# Swapping side chains on a minibinder for a DUF1080 protein

The target, a bacterial DUF1080 domain-containing protein: MNSFIGTWQDQGNAKITITGSQNFLTVTYNNGRGPFQGFEIDLTSPVINVNFTDDAPFVGVLGINNGKTQIFWINATVWTKI

The starting minibinder, 79 residues long: VTYSEEEIRRGAYLIAVHAKSGQFRDRRLRRAVRRLLRRMRRQARDRRLRRAIRKLIRALRRPERQPEVDVAEYRALLQ

Co-folded model of the target and the binder:
Amino acid sequence: MNSFIGTWQDQGNAKITITGSQNFLTVTYNNGRGPFQGFEIDLTSPVINVNFTDDAPFVGVLGINNGKTQIFWINATVWTKI
Amino acid sequence: VTYSEEEIRRGAYLIAVHAKSGQFRDRRLRRAVRRLLRRMRRQARDRRLRRAIRKLIRALRRPERQPEVDVAEYRALLQ
Repeated sequence: MNSFIGTWQDQGNAKITITGSQNFLTVTYNNGRGPFQGFEIDLTSPVINVNFTDDAPFVGVLGINNGKTQIFWINATVWTKI
Repeated sequence: VTYSEEEIRRGAYLIAVHAKSGQFRDRRLRRAVRRLLRRMRRQARDRRLRRAIRKLIRALRRPERQPEVDVAEYRALLQ
């Protein structure tokens, strides 16, 4: 099981569910946006790549901030694991 | 780790999209992506898919802002 699988919340009020196995992931919003396909790379800090086909492909990095598990996306968006 | 043929096709397309966008300029990330691609290629059965993955591995050897990646080739393999 990788650190990206689970339920996330963006800085708005959207809930995002990441599912999958091994390196390949599916990203699903609770508001009907998606689903999107992604993959993860197991570096020192795990990296996630998601092709948001309604926007652009983005890279995110997993991190811990104030006891919270977060994904810091290259577009400055932050998701927090619920 | 064992991937299904469908996972390999989708994964190759997805990696190609990110590569074309110039997102693998970091050497350690590029190396890790190439390792993943090599694992995928070893398990792929379709000759066209194996060749396409080899091309992608080669395209990721250098830190290019605009790597020469033909995303349409990988999209076609999803069919």

The site is a stretch of target strands and neighboring loops. Binder helix 1 lies across target Gln37, Gly38 and Phe39 and reaches Pro57, while helix 2 meets the target's nonpolar Phe24, Ile41, Leu43 and Val47. All structures and binding outcomes here are computed, and none has been checked by experiment.

Each variant is made from, and compared with, the best design so far, called the parent.

## 1. Position 18

Q: Binder His18, in helix 1, rests against target Phe39, Asn49, Val50, Asn51 and Pro57. What does glutamine in place of His18 do?

A: Computed binding goes down, and the parent stays. Glutamine still touches target Asn49 and Pro57 and hydrogen-bonds to the Val50 backbone, but its packing is less extensive. A flexible amide probably fills this spot less well than a flat ring.

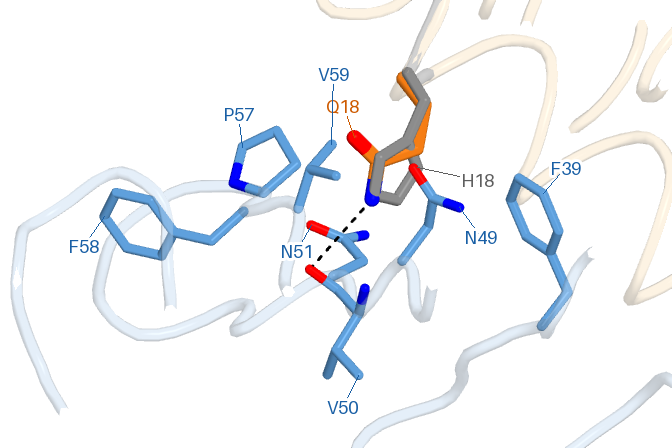
Glutamine (orange) in place of His18 (gray), with target residues in blue, including Phe39, Asn49, Val50 and Pro57. Only one of the repeated predictions is pictured each time, with dashes for its possible hydrogen bonds; some don't hold up in repeat predictions, and the text doesn't count them.

## 2. Positions 7, 18 and 28

Q: Binder Glu7 grazes target Ser21 and Phe24, His18 lies among target Phe39, Asn49 to Asn51 and Pro57, and Arg28 brushes target Leu43. What follows from serine in place of Glu7, threonine in place of His18 and serine in place of Arg28?

A: The swaps are predicted to diminish binding greatly and are dropped. The binder can no longer be placed reliably. Losing the well-packed histidine is a plausible cause, though the swaps cannot be separated.

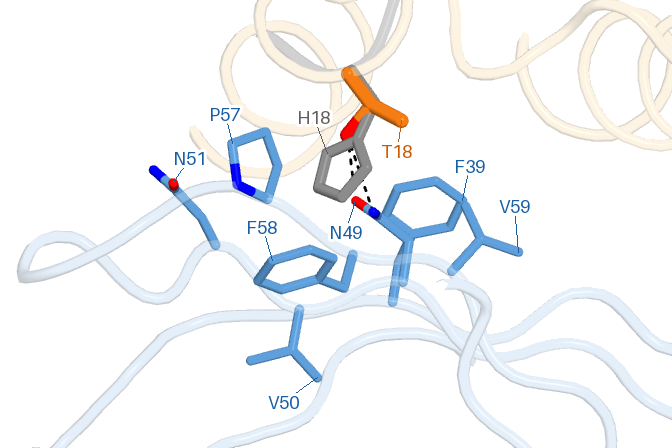
Threonine in place of His18, near target Phe39, Asn49, Asn51 and Pro57.

## 3. Position 36

Q: In helix 2, binder Leu36 touches target Asn23 and Ile41. How does valine in place of Leu36 fare?

A: Computed binding goes down sharply, so leucine stays. No dependable bound arrangement emerges. Valine is shorter and less suited to helices, so it may both fall short of the target and unsettle helix 2.

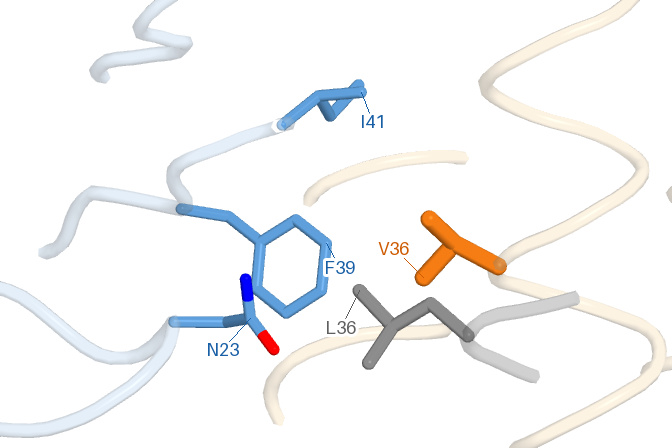
Valine in place of Leu36, with target Asn23, Phe39 and Ile41.

## 4. Position 15

Q: Binder Ile15, in helix 1, leans on target Phe39. What is the effect of leucine in place of Ile15?

A: This swap is predicted to diminish binding severely and is discarded. The variant has no convincing placement, so contacts offer no explanation. The side chains are isomers, which suggests that the position of the branch matters here.

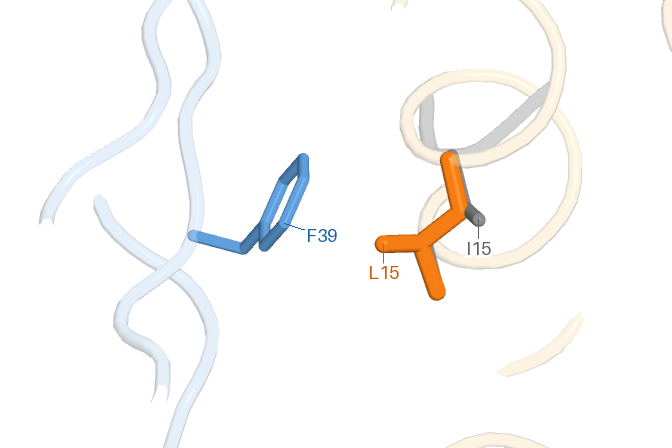
Leucine in place of Ile15, beside target Phe39.

## 5. Position 36

Q: Binder Leu36 sits against target Asn23 and Ile41. What happens with phenylalanine in place of Leu36?

A: Computed binding goes up, and this variant becomes the parent. The ring keeps leucine's partners and also reaches target Phe24 and Phe39, probably benefiting from their aromatic surfaces. Elsewhere, binder Ser21 and Gln23 settle against target Pro57, while binder His18 leaves target Phe39 and binder Met40 leaves target Phe24.

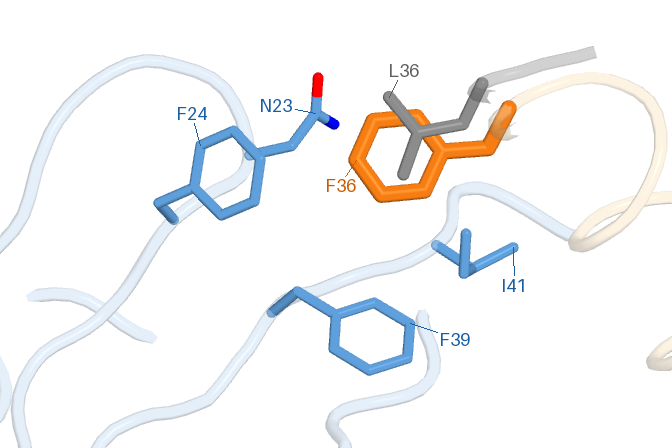
Phenylalanine in place of Leu36, with target Asn23, Phe24, Phe39 and Ile41.

## 6. Position 36

Q: Binder Phe36 now touches target Asn23, Phe24, Phe39 and Ile41. What does lysine in place of Phe36 bring?

A: Computed binding goes far down, and phenylalanine is retained. Lysine holds on to target Ile41 alone. Binder Val1 also loses target Gln22, and binder Tyr3 loses target Phe24 and trades its hydrogen bond to Asn23 for simple packing. A charged, flexible chain seems a poor match for this largely nonpolar patch.

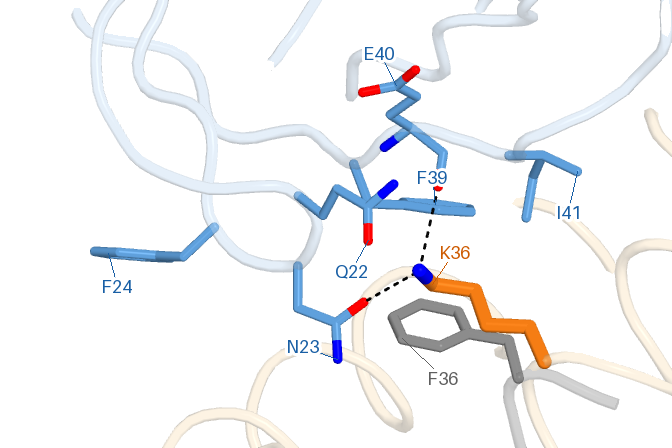
Lysine in place of Phe36, near target Asn23, Phe24, Phe39, Glu40 and Ile41.

## 7. Positions 1, 24 and 36

Q: Binder loop residues Val1 and Phe24 touch target Gln22 and Phe39 respectively, and binder Phe36 fills the patch beside target Ile41. What comes of asparagine in place of both Val1 and Phe24, with valine in place of Phe36?

A: Together they are predicted to diminish binding heavily, and the parent stands. The modelled complex is too uncertain to read. Valine at 36 is harmful alone in variant 3 and may be enough, though the asparagines also remove nonpolar surface.

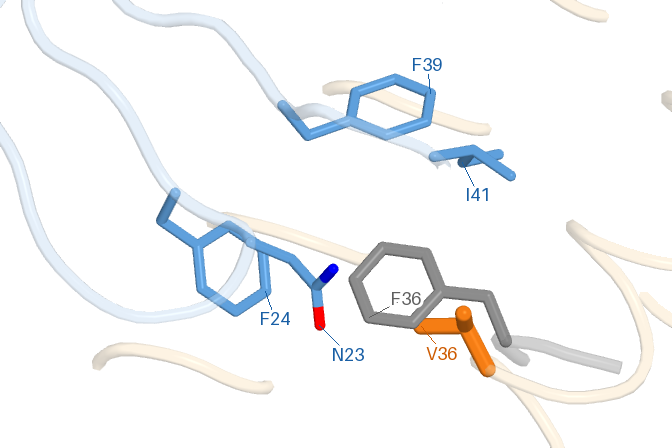
Valine in place of Phe36, with target Asn23, Phe24, Phe39 and Ile41.

## 8. Position 11

Q: Binder Gly11, in helix 1, only skims target Phe24. How does alanine in place of Gly11 compare?

A: Computed binding goes down steeply, so glycine remains. The added methyl presses on target Phe24, which regains binder Met40 but loses binder Phe36. Glycine may leave room that those aromatic rings need in order to meet.

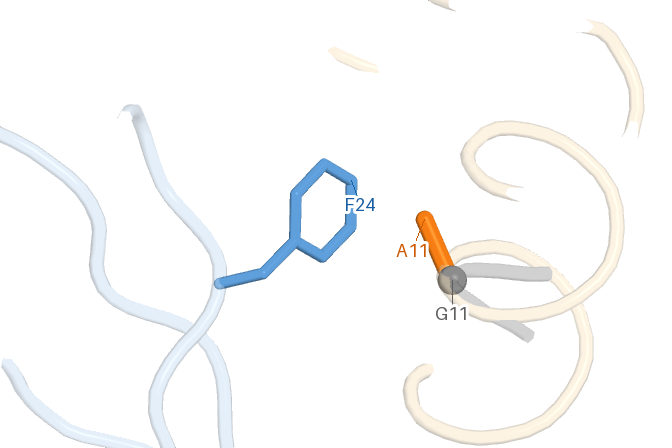
Alanine in place of Gly11, beside target Phe24.

## 9. Positions 21, 28 and 33

Q: Binder Ser21 touches target Pro57, Arg28 grazes target Leu43, and Val33 rests on target Ile41. What about alanine in place of Ser21, glutamate in place of Arg28 and isoleucine in place of Val33?

A: The combination is predicted to boost binding and becomes the parent. Ala21 and Glu28 keep much the same contacts, while Ile33, in helix 2, adds target Phe39. Binder Arg10 gains target Gln37, and binder Phe24 shifts from target Phe39 to Val59. Isoleucine's extra carbon may improve packing, but no single swap can be credited.

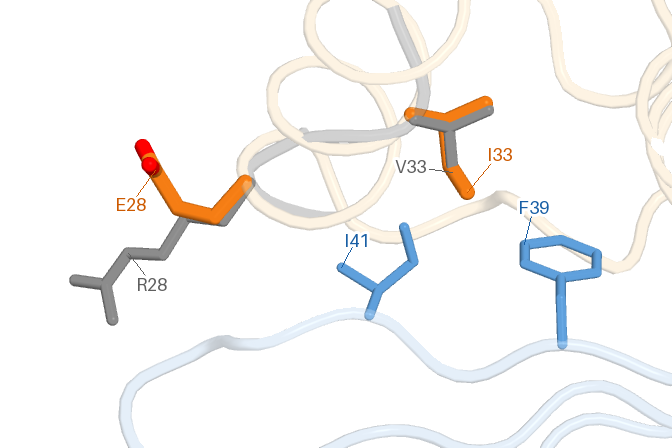
Isoleucine in place of Val33 and glutamate in place of Arg28, with target Phe39 and Ile41.

## 10. Position 66

Q: Binder Gln66 lies in a loop with no lasting target contact. What does phenylalanine in place of Gln66 do?

A: Computed binding is about level, and the parent is kept. The ring finds no steady partner either, presumably being too far from the site. Binder Arg10 loses target Gln37 at little apparent cost.

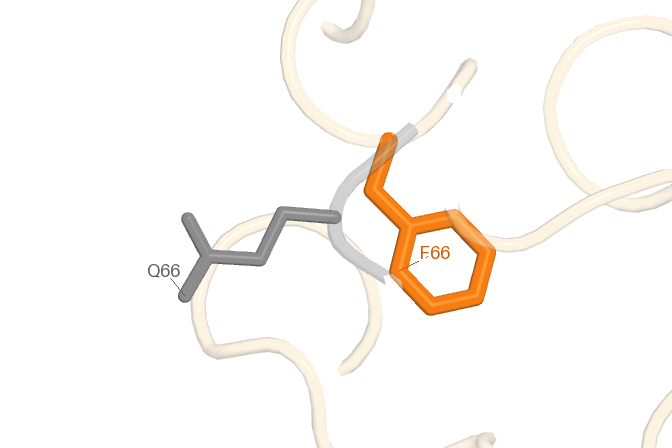
Phenylalanine in place of Gln66, with no target residue near enough to draw.

## 11. Position 67

Q: Next along the loop, binder Pro67 also lacks a regular target partner. What results from alanine in place of Pro67?

A: Predicted binding hardly moves, so the swap is not carried forward. Alanine stays clear of the target, and binder Arg10 again loses target Gln37. Proline's stiffness here appears unimportant to the interface.

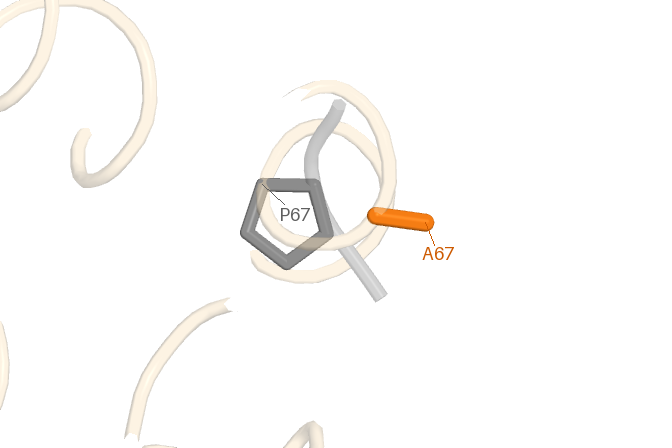
Alanine in place of Pro67, with no target residue within drawing range.

## 12. Position 23

Q: Binder Gln23, in the loop between helices 1 and 2, touches target Pro57 and hydrogen-bonds to its backbone. How does methionine in place of Gln23 fare?

A: Computed binding goes up, giving a new parent. Methionine gives up the hydrogen bond but lies along target Pro57, Phe58, Val59 and Ile74. Covering this nonpolar surface probably outweighs a polar bond that water can also supply.

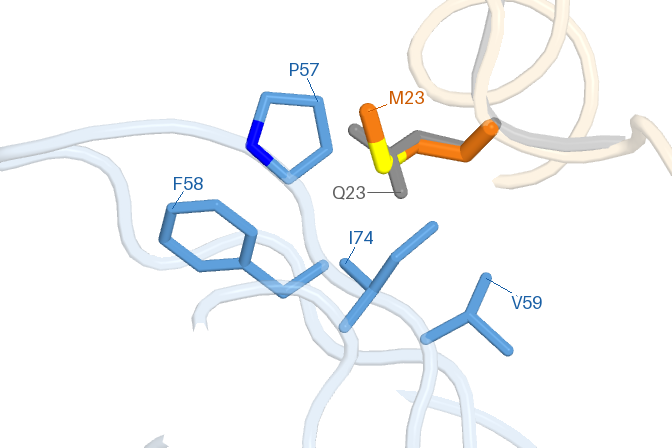
Methionine in place of Gln23, with target Pro57, Phe58, Val59 and Ile74.

## 13. Position 14

Q: Binder Leu14, in helix 1, covers target Gln37, Gly38 and Phe39. What happens with phenylalanine in place of Leu14?

A: The swap is predicted to diminish binding greatly, and leucine stays. The ring touches the same residues, but binder Val1, Met23 and Leu29 lose target Gln22, Ile74 and Ile41 respectively. Extra bulk against the strand may lever the binder away elsewhere.

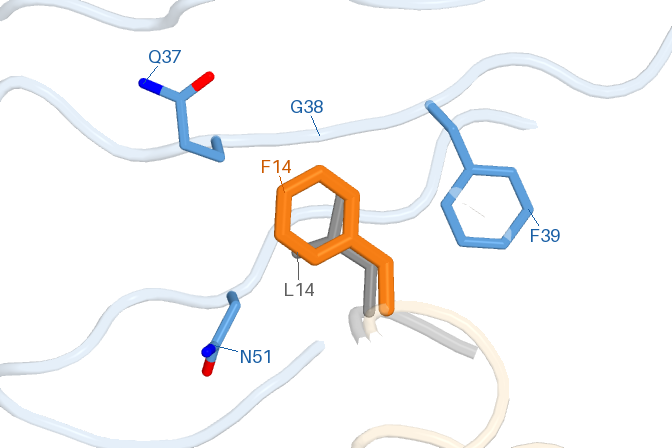
Phenylalanine in place of Leu14, with target Gln37, Gly38, Phe39 and Asn51.

## 14. Positions 14, 18 and 33

Q: Binder Leu14 spans target Gln37 to Phe39, His18 now hydrogen-bonds to the backbone of target Val50 and Phe58, and Ile33 meets target Phe39 and Ile41. What follows from arginine in place of Leu14, valine in place of His18 and phenylalanine in place of Ile33?

A: Computed binding goes down a long way, leaving the parent unchanged. No trustworthy placement is found. Arginine brings charge to a packed spot, valine's side chain cannot hydrogen-bond, and phenylalanine adds bulk, so any of them could contribute.

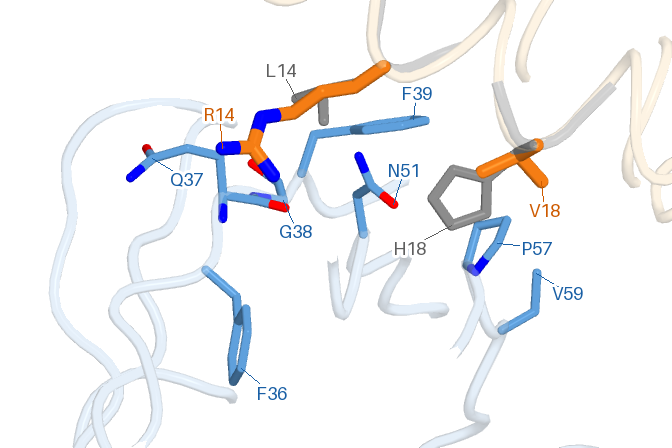
Valine in place of His18 and arginine in place of Leu14, laid onto the parent's pose near target Gln37, Phe39, Asn51 and Pro57.

## 15. Positions 24, 36 and 39

Q: Binder Phe24 touches target Val59, Phe36 meets target Asn23, Phe24, Phe39 and Ile41, and Arg39 brushes target Asn23. What comes of isoleucine in place of Phe24, tyrosine in place of Phe36 and serine in place of Arg39?

A: This set is predicted to diminish binding sharply and is dropped. Tyr36 hydrogen-bonds to target Asn23 and keeps Ile41 but loses the target's aromatic rings. Ile24 and Ser39 make no lasting contact, and binder Met23 leaves target Pro57. The hydroxyl may draw the ring out of position, although tyrosine is not tested alone.

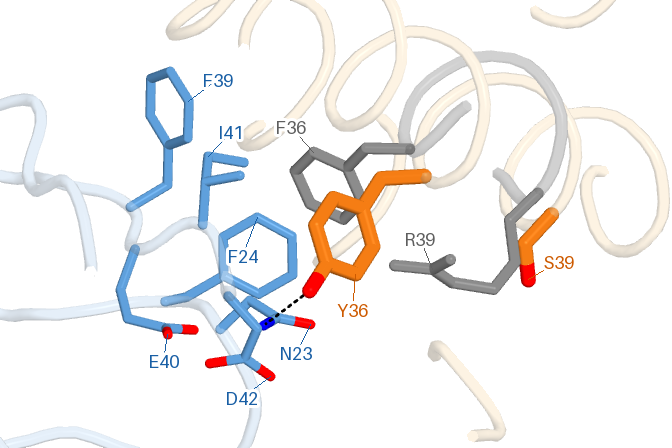
Tyrosine in place of Phe36 and serine in place of Arg39, near target Asn23, Phe24, Phe39 and Ile41.

## 16. Position 39

Q: Binder Arg39, in helix 2, just reaches target Asn23. What does isoleucine in place of Arg39 do?

A: Computed binding holds roughly steady, and the parent remains. Isoleucine does not engage the target, while binder Val1 and Ala32 lose target Gln22 and Leu43 respectively. This position seems peripheral.

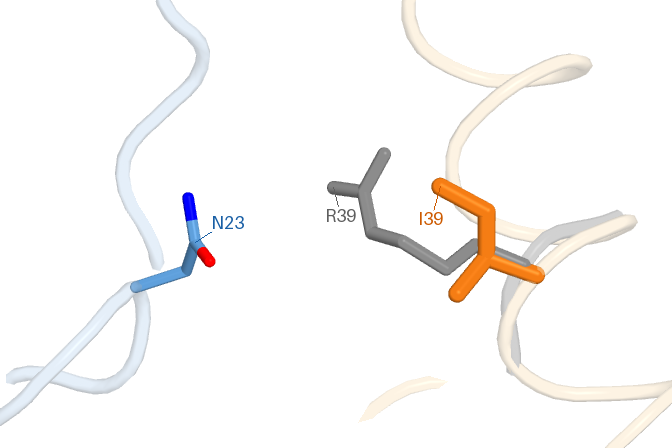
Isoleucine in place of Arg39, beside target Asn23.

## The resulting design

The best design overall is variant 12: VTYSEEEIRRGAYLIAVHAKAGMFRDRELRRAIRRFLRRMRRQARDRRLRRAIRKLIRALRRPERQPEVDVAEYRALLQ

It carries alanine in place of Ser21, methionine in place of Gln23, glutamate in place of Arg28, isoleucine in place of Val33 and phenylalanine in place of Leu36. Its computed binding is far above that of the start, and its interface is confidently predicted.

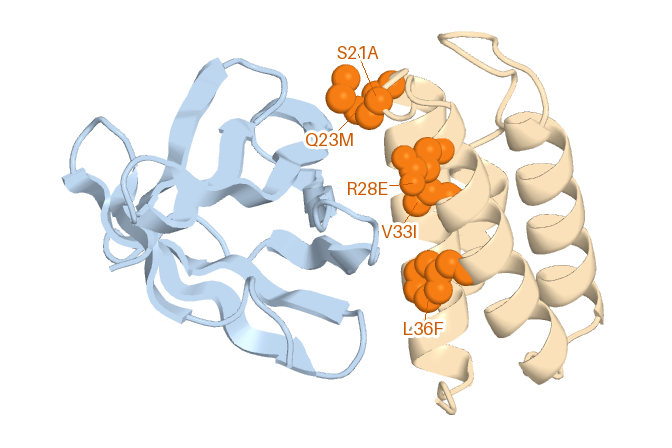
The whole final complex, target pale blue and binder pale orange, with side chains that differ from the start as orange spheres.

## What this target wants

The predictions favor well-fitted nonpolar side chains over the target's Phe24, Phe39 and Ile41. Binder position 36 does best with phenylalanine, supported along helix 2 by Leu29 and Ile33, though Ile33 is favored only as a package with Ala21 and Glu28. Toward target Pro57, Val59 and Ile74, methionine is preferred to glutamine at binder position 23.

Along helix 1, the predictions favor the existing shapes: tiny Gly11, aliphatic Leu14, beta-branched Ile15, and His18, whose ring both packs and hydrogen-bonds to target backbone. They argue against added bulk at 11 or 14, leucine at 15, replacing His18, and a short or charged side chain at 36. Single swaps at 39, 66 and 67, on the rim or away from the site, leave predicted binding about where it is.